Designing an antibody Fv against a DUF2171 domain-containing protein

How does an antibody grip a surface that offers almost nothing greasy? The site on this target, a DUF2171 domain-containing protein, is a patch of strands and loops where lysine and arginine mingle with acids and histidines. Such groups are comfortable in water, and a binder that covers them has to replace the interactions they give up.

The target sequence is MAQAVQSSQIKEHMDVISSDGKKVGAVDHMEGASDIKLTRKDAPDGKHHLIPMAWVDHVDQKVHLNKAANDVTQQWRAA

The starting design is VH: EVQLVESGGNLVQPGGSLRLSCEVSGFTVSDYLMSWVRQAPGQGLEWLSIIAPLGGSAYAESVKDRFTISRPDSKNTLYLQMNSLRAEDTGTYFCARERDGGKERMDVWGQGTTVTVSS VL: DIQMTQSPSSLSASVGDRVTITCQASQDIESYLNWYQQKPGKAPKLLIYGASSLHTGVSSKFSGSGSGTHFTLTISSLQPEDIATYYCQQGEDLPLSFGGGTKVEIK

Predicted complex (target, then binder):
Amino acid sequence: MAQAVQSSQIKEHMDVISSDGKKVGAVDHMEGASDIKLTRKDAPDGKHHLIPMAWVDHVDQKVHLNKAANDVTQQWRAA
Amino acid sequence: EVQLVESGGNLVQPGGSLRLSCEVSGFTVSDYLMSWVRQAPGQGLEWLSIIAPLGGSAYAESVKDRFTISRPDSKNTLYLQMNSLRAEDTGTYFCARERDGGKERMDVWGQGTTVTVSS
Amino acid sequence: DIQMTQSPSSLSASVGDRVTITCQASQDIESYLNWYQQKPGKAPKLLIYGASSLHTGVSSKFSGSGSGTHFTLTISSLQPEDIATYYCQQGEDLPLSFGGGTKVEIK
């Protein structure tokens, strides 16, 4: 209940951290209401990727995901 | 002051090899996306290759398997190893830095080094 | 791969004219579109990034607009120092790609 993540909490430049504590990217912007577009600079392949809001566990100064880094990079979509 | 200086351009025969260098000052080369871009005489700009801070690289199809981008951590220098050179590889070769964050763009360029591939 | 089609390939205009150059992407690139100026014998120089953002130190006579697949660069009042070739470049996906260039001259 109490910790529903709002898309307005997702801001440009925020680090995106996997459930196993690894940086998997940084936020470029929200694409639509439900996808987070990640920067090319912080990607292992230098490409933009999309991750769904459903993968977000919580947000503080960073975006924390409910998936481990290996799963993130295997399942994210090319933008 | 941020600066990129290319070197290593020369006259070579078809089938030959060259290694281009891009000496970087004012920033750490491994913190940025770095690209090589070339320009044939009288022609437009052609992107060739990029290396990401995390080490992944990509190539234009025209140079894939013949060119290798690298940046050894100890030298703050970007390299382009060019093998099996062809006449159509003739041109001026630029290195460029992509600015970090948000909208990536090539904000710093070197002045270029000239490669001529001719019999 | 994303192809960038730039038009016109060349143009000639008078001092003081408003000049518009267009760039079209073969697929949606959102606002990942950059503009560069290249003077003869020189390296390219960034003018506009993200379709419409002016790069630091660049004159406000340059402006960019567009999103998706259609983009424009405008020079509000053409001067002799603006003689150059202008290139668009998409930064959405690898391989990165440039438009073919627009050579701008003074009549």

Every structure and outcome here is computed, and none has been measured. Numbering runs sequentially along each chain. Binder residues carry VH or VL, and those without a chain name belong to the target. Each round mutates the running best, which at first is the starting design.

What happens when VL E92→Y replaces a salt bridge partner of target K37, while VH R99→K and VL S53→Y alter residues with no steady target contact? The variant comes out behind in the prediction and is dropped. It has no reliably modelled position on the target, so its contacts are unknown. Losing the negative charge beside K37 is a plausible cause, though the other mutations may contribute.

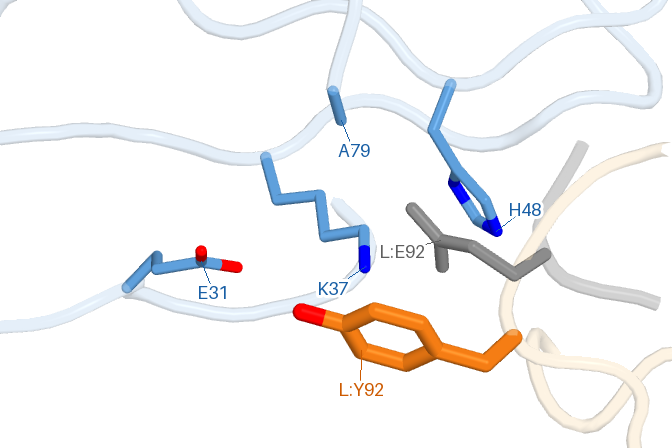
VL E92→Y near target E31, K37, H48 and A79, with the old side chain in gray, the new one in orange and target residues in blue. In every panel, a dashed line is a polar contact in that particular model; the text counts only contacts that most of the models share.

Does VH K103→R matter, at a CDR-H3 position that only grazes target D28 and H29? The prediction is essentially unchanged, and the starting design stays. Arginine keeps the positive charge and offers more hydrogen bond donors, but in this loop it finds no lasting partner.

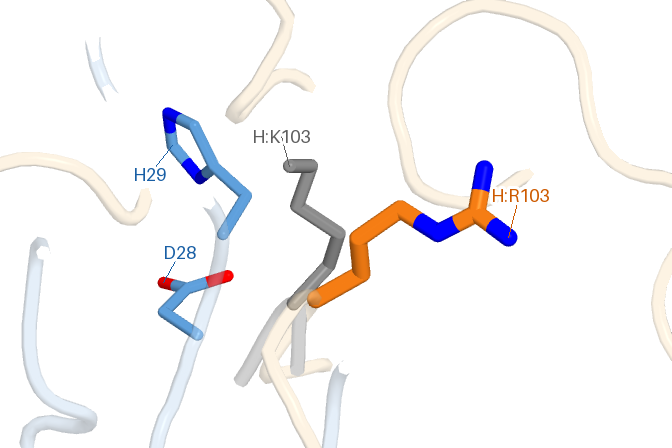
VH K103→R beside target D28 and H29.

How do VL Y32→F, VL G91→I and VL L96→V fare together? The tyrosine hydrogen bonds to D28 and lies against D28, H29, K37 and H48, the glycine backbone bonds to R40, and the leucine brushes R40. The result is a poorer predicted binder and is set aside. No dependable complex emerges. Phenylalanine lacks the hydroxyl for hydrogen bonding, and isoleucine may crowd R40, but their effects cannot be separated.

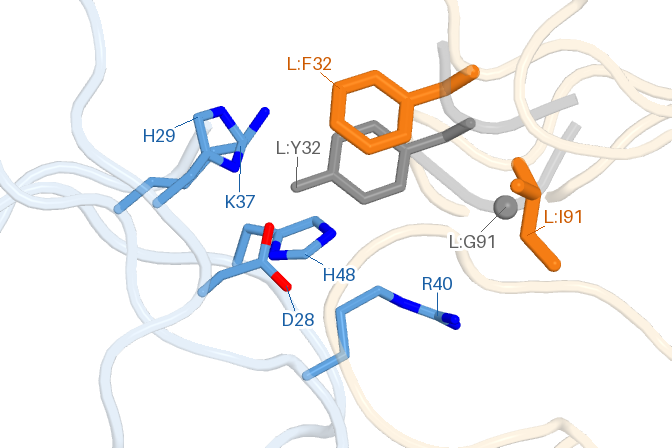
VL Y32→F and VL G91→I with target D28, H29, K37, R40 and H48.

What comes of VH A52→P, where the CDR-H2 alanine sits lightly against the target loop at A43, P44 and G46? Predicted binding is stronger, and this becomes the running best. The proline rests on G46, although the VL G91 backbone bond to R40 is lost. Glycine leaves the target backbone exposed, so a compact ring probably fits well there, and it may also stiffen CDR-H2.

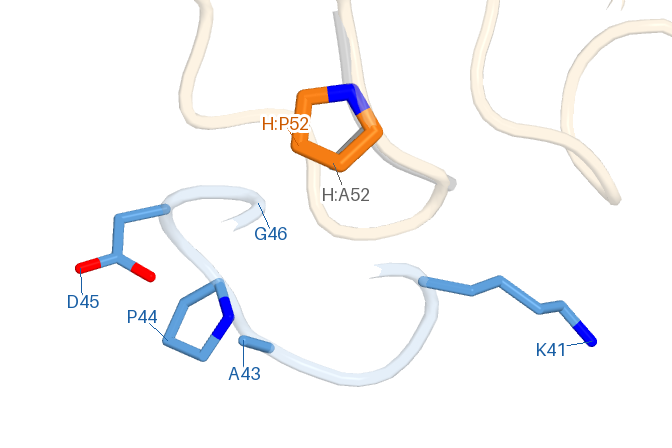
VH A52→P beside target K41, A43, P44, D45 and G46.

What is the effect of VL E30→D, VL Y32→F and VL G91→N? The glutamate hydrogen bonds to H29 and pairs with K37, despite lying near the like charge of E31. The tyrosine bonds to D28 and leans on K37 and H48, while the glycine now just skims R40 and H48. This combination is inferior by the score and is not kept. Its placement is uncertain. The shorter acid may fall short of its partners, and the tyrosine hydroxyl is again missing.

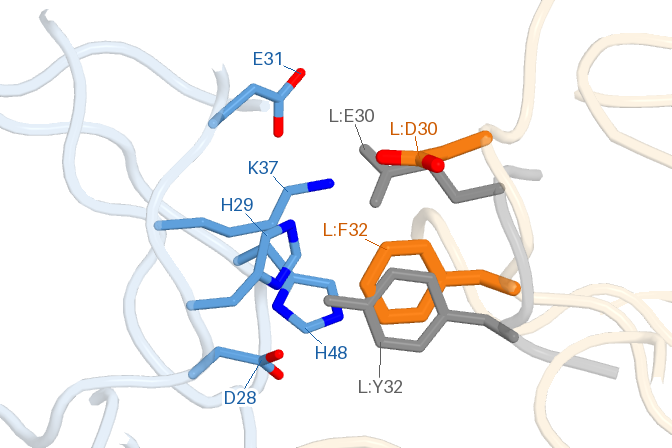
VL Y32→F and VL E30→D with target D28, H29, E31, K37 and H48.

What if VL Y32→R, VL E92→G and VL L94→R replace the ring bonded to D28, the acid paired with K37 and the leucine lying on K47? Predicted binding is far weaker, and the running best stands. No trustworthy arrangement is found. Removing an acid and adding arginines near K37 and K47 likely brings repulsion, on top of losing the aromatic surface.

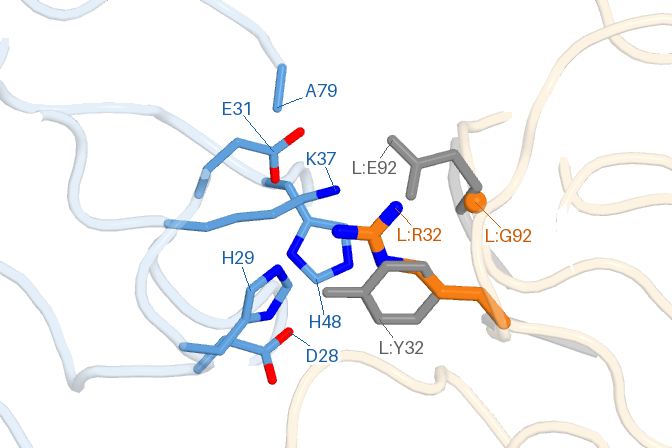
VL Y32→R and VL E92→G, overlaid on the earlier design's pose, with target D28, H29, E31, K37 and H48.

How does the interface respond to VH L33→F, at a CDR-H1 leucine nestled against R40 and K41? The mutation is computed to be strongly unfavorable, so leucine stays. The variant cannot be placed with confidence. Arginine and lysine have hydrocarbon stems that a leucine can cover, and a larger, rigid ring probably does not fit the same space.

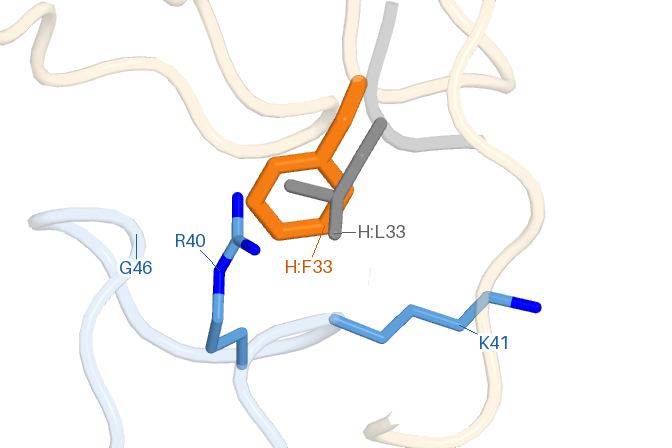
VH L33→F with target R40, K41 and G46.

What about VH D31→G, VH G55→Y and VH G56→D? The aspartate grazes K41, VH G55 grazes P44, and VH G56 hydrogen bonds to P44, backbone to backbone. The variant falls far behind in the prediction and is discarded. With no settled complex, the cause is a guess: glycine permits turns that other residues find strained, and CDR-H2 may need such a turn to meet P44.

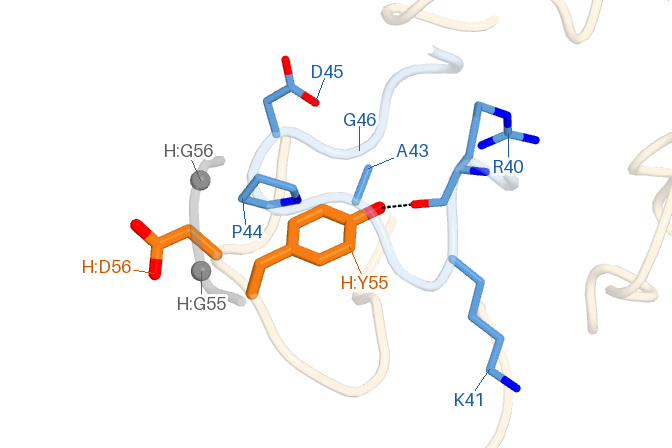
VH G55→Y and VH G56→D near the target loop residues R40, K41 and A43 through G46.

Where do VH D100→E, VH K103→R and VH R105→H lead? In CDR-H3, the aspartate forms a salt bridge with K41, the lysine scarcely reaches D28, and the arginine has no steady target contact. The design is a far better predicted binder, and all three mutations enter the running best. VH E100 keeps the bridge to K41, VH R103 now pairs with D28 and lies against H29, and VH H105 stays clear of the target. Nearby, the VH G102 backbone gains a hydrogen bond to E12, and VH E104 trades its bond to the K41 backbone for bonding and packing with H48. Since VH K103→R alone made no difference earlier, the arginine probably depends on its altered surroundings, and no single mutation can claim the gain.

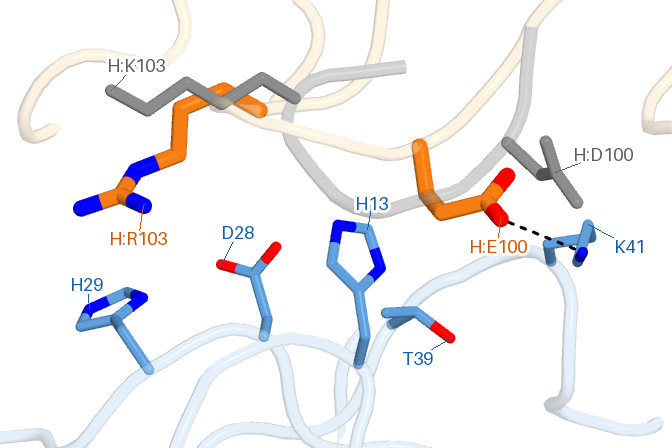
VH D100→E and VH K103→R with target H13, D28, H29, T39 and K41.

What does VL E92→G do alone, when the glutamate pairs with K37 and its backbone bonds to H48? It is far inferior by the score, and glutamate is retained. The glycine makes only glancing contact with R40 and H48, the salt bridge is gone, and VH E104 no longer sits against H48. This suggests that the acid both satisfies K37 and helps seat the neighboring loops.

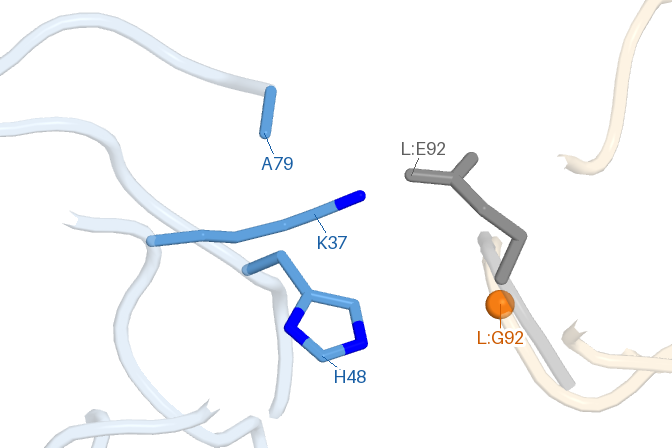
VL E92→G with target K37, H48 and A79.

How does the design take VH D31→I, VL Y32→N and VL G91→R? The aspartate brushes K41, the tyrosine bonds to D28 and covers H29, K37 and H48, and the glycine backbone is once more bonded to R40. Predicted binding is much weaker, and none of these is kept. The model gives no clear binding geometry. Asparagine probably cannot cover what the ring did, and the new arginine may repel R40.

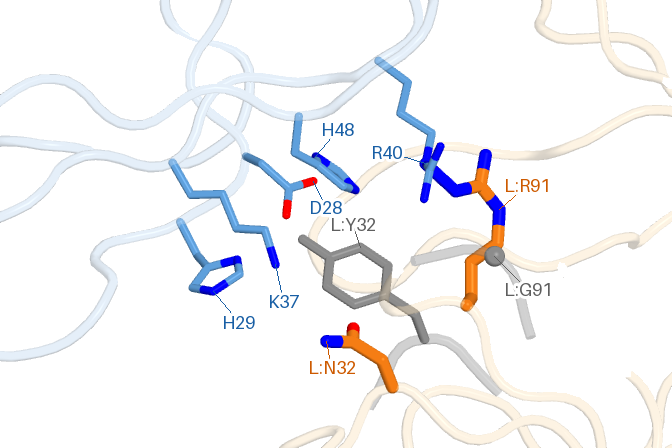
VL Y32→N and VL G91→R with target D28, H29, K37, R40 and H48.

Does anything follow from VH G101→N, at a glycine in faint contact with E12 and H13? The variant comes out ahead in the prediction and becomes the running best. Asparagine touches the same residues just as faintly, so the contacts do not explain the gain.

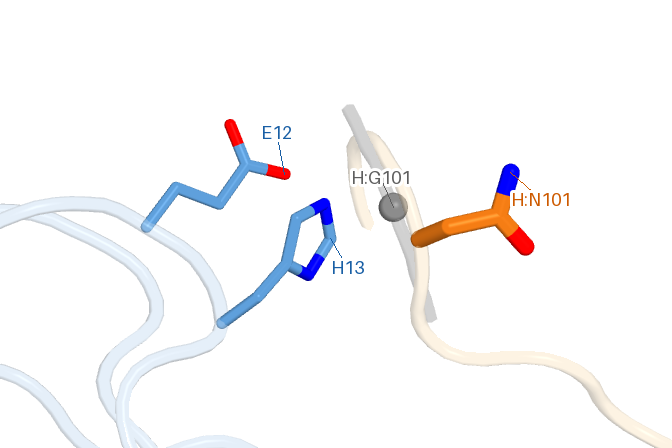
VH G101→N beside target E12 and H13.

What of VL L94→M, at the CDR-L3 leucine resting on K47? It yields a poorer predicted binder, and leucine remains. Methionine reaches R40 as well as K47, so wider contact is not enough. Its more flexible chain may cost more to hold still.

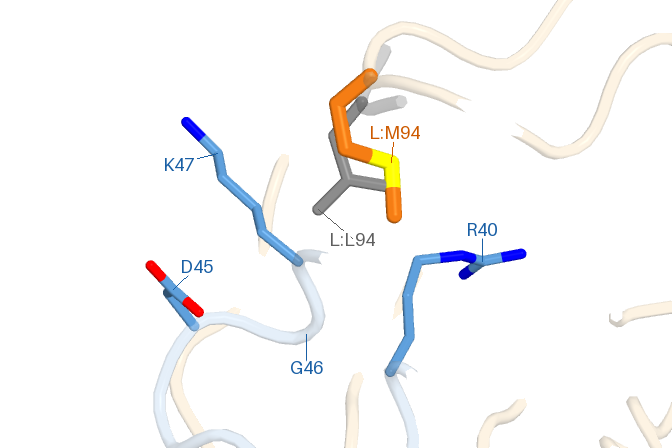
VL L94→M with target R40, D45, G46 and K47.

What happens when VL Y32→W changes the ring that bonds to D28 and lies across H29, K37 and H48? The swap is computed to be highly unfavorable and is rejected. No reliable complex is modelled. Being aromatic apparently does not suffice here: tryptophan is bulkier and carries its hydrogen bond donor in a different place.

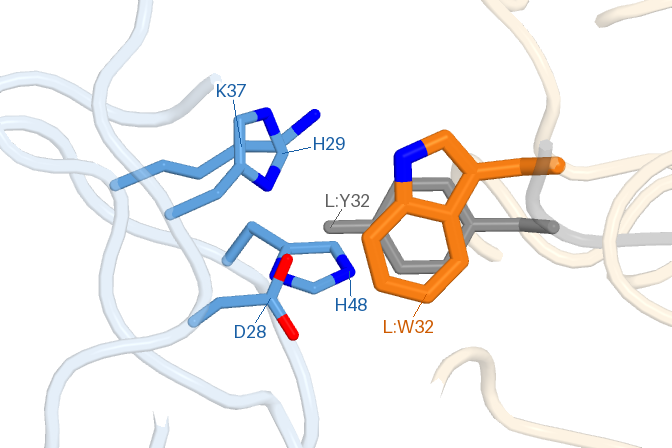
VL Y32→W with target D28, H29, K37 and H48.

How do VH G55→R, VL E30→S and VL Y32→G play out? They replace a glycine skimming P44, the acid engaging H29 and K37, and the tyrosine bonded to D28. The variant lands far behind in the prediction, leaving the running best unchanged. Its contacts cannot be read with confidence. Serine and glycine would strip CDR-L1 of much of its hold on the target strands, and arginine may also disturb the CDR-H2 turn.

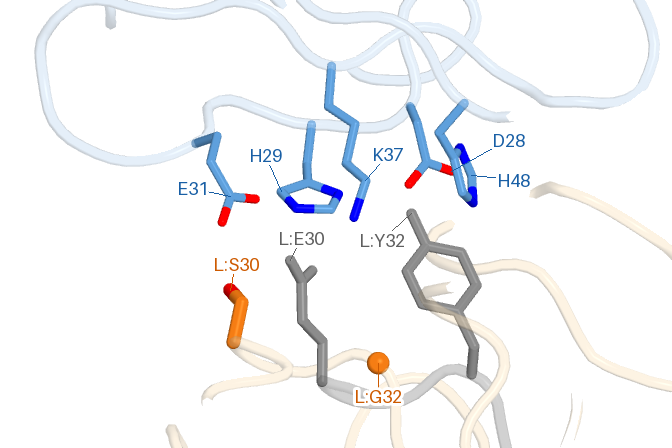
VL Y32→G and VL E30→S with target D28, H29, E31, K37 and H48.

What results from VH E98→T, at the glutamate that forms a salt bridge with R40? This is a much poorer predicted binder, so glutamate is kept. The Fv finds no well-defined position. Threonine is short and neutral, and probably leaves the charge of R40 poorly compensated within the interface.

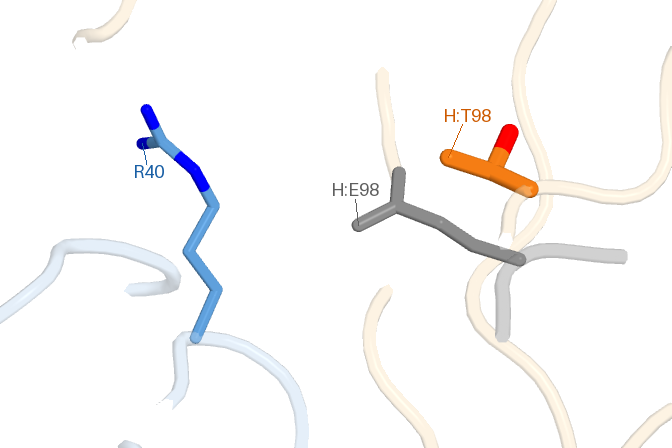
VH E98→T beside target R40.

How does VL G91→P fare, where the glycine backbone hydrogen bonds to R40? It is inferior by the score and is not carried forward. The bond to R40 survives, but VL Y32 loses its packing against D28, VH E104 its packing against H48, and VL E92 its backbone bond to H48. The proline ring seems to nudge its neighbors out of place.

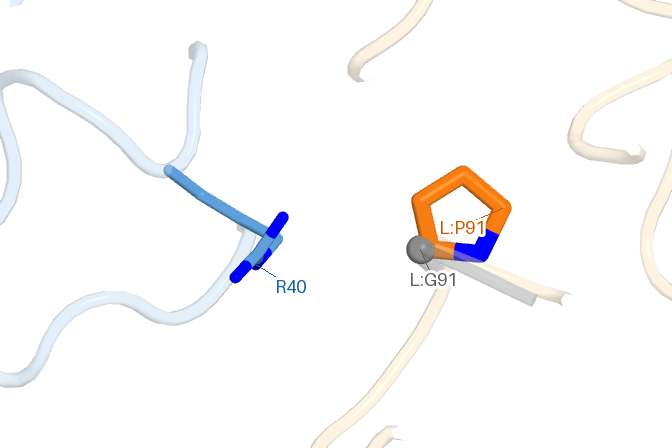
VL G91→P beside target R40.

What do VH P52→S, VH R103→E and VH H105→P bring? The proline sits on G46, the arginine pairs with D28 and leans on H29, and the histidine has no steady target contact. Predicted binding is far weaker, and the mutations are dropped. No convincing complex forms in the model. An acid facing D28 would likely be repelled, while removing one proline and adding another may reshape both loops.

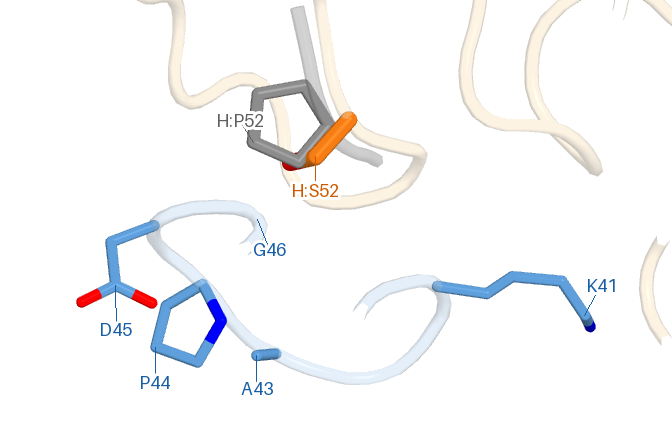
VH P52→S with target K41, A43, P44, D45 and G46.

Which design is best overall? It carries VH A52→P, VH D100→E, VH G101→N, VH K103→R and VH R105→H, with VL unchanged. It comes out far ahead of the start in the prediction, and its interface is modelled with confidence.

Its sequence is VH: EVQLVESGGNLVQPGGSLRLSCEVSGFTVSDYLMSWVRQAPGQGLEWLSIIPPLGGSAYAESVKDRFTISRPDSKNTLYLQMNSLRAEDTGTYFCARERENGREHMDVWGQGTTVTVSS VL: DIQMTQSPSSLSASVGDRVTITCQASQDIESYLNWYQQKPGKAPKLLIYGASSLHTGVSSKFSGSGSGTHFTLTISSLQPEDIATYYCQQGEDLPLSFGGGTKVEIK

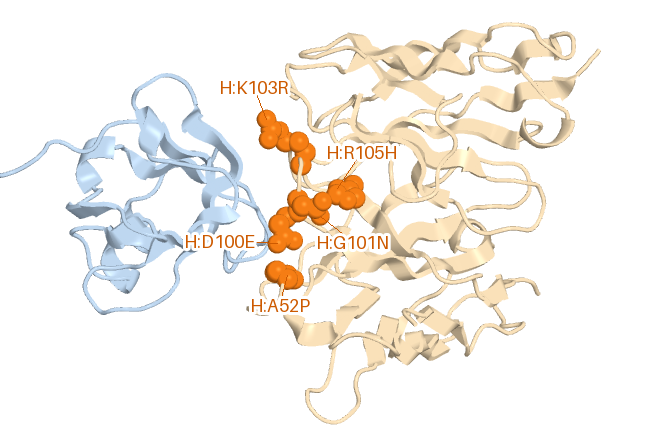
The whole final complex, with the target in pale blue, the binder in pale orange and side chains that differ from the start as orange spheres.

What does this target want from a binder? The predictions favor charges matched residue by residue: VH E98 for R40, VH E100 for K41, VL E30 and VL E92 for K37, and VH R103 for D28, the last as part of the remodelled CDR-H3. VH E104 adds hydrogen bonds to H48 and the R40 backbone, and asparagine is preferred to glycine at VH 101 for reasons that remain unclear.

Around those charges, they favor side chains of closely fitted size: tyrosine at VL 32 across D28, H29, K37 and H48, leucine at VH 33 against R40 and K41, and leucine at VL 94 against K47. In CDR-H2, proline at VH 52 meets G46, while VH L54 and the VH G56 backbone hold P44.

They disfavor removing the acid at VH 98 or VL 92, a larger ring at VL 32, phenylalanine at VH 33, methionine at VL 94 and proline at VL 91. On the less direct evidence of combined mutations, they also favor keeping the glycines at VH 55 and VH 56, and avoiding new positive charge near R40, K37 and K47.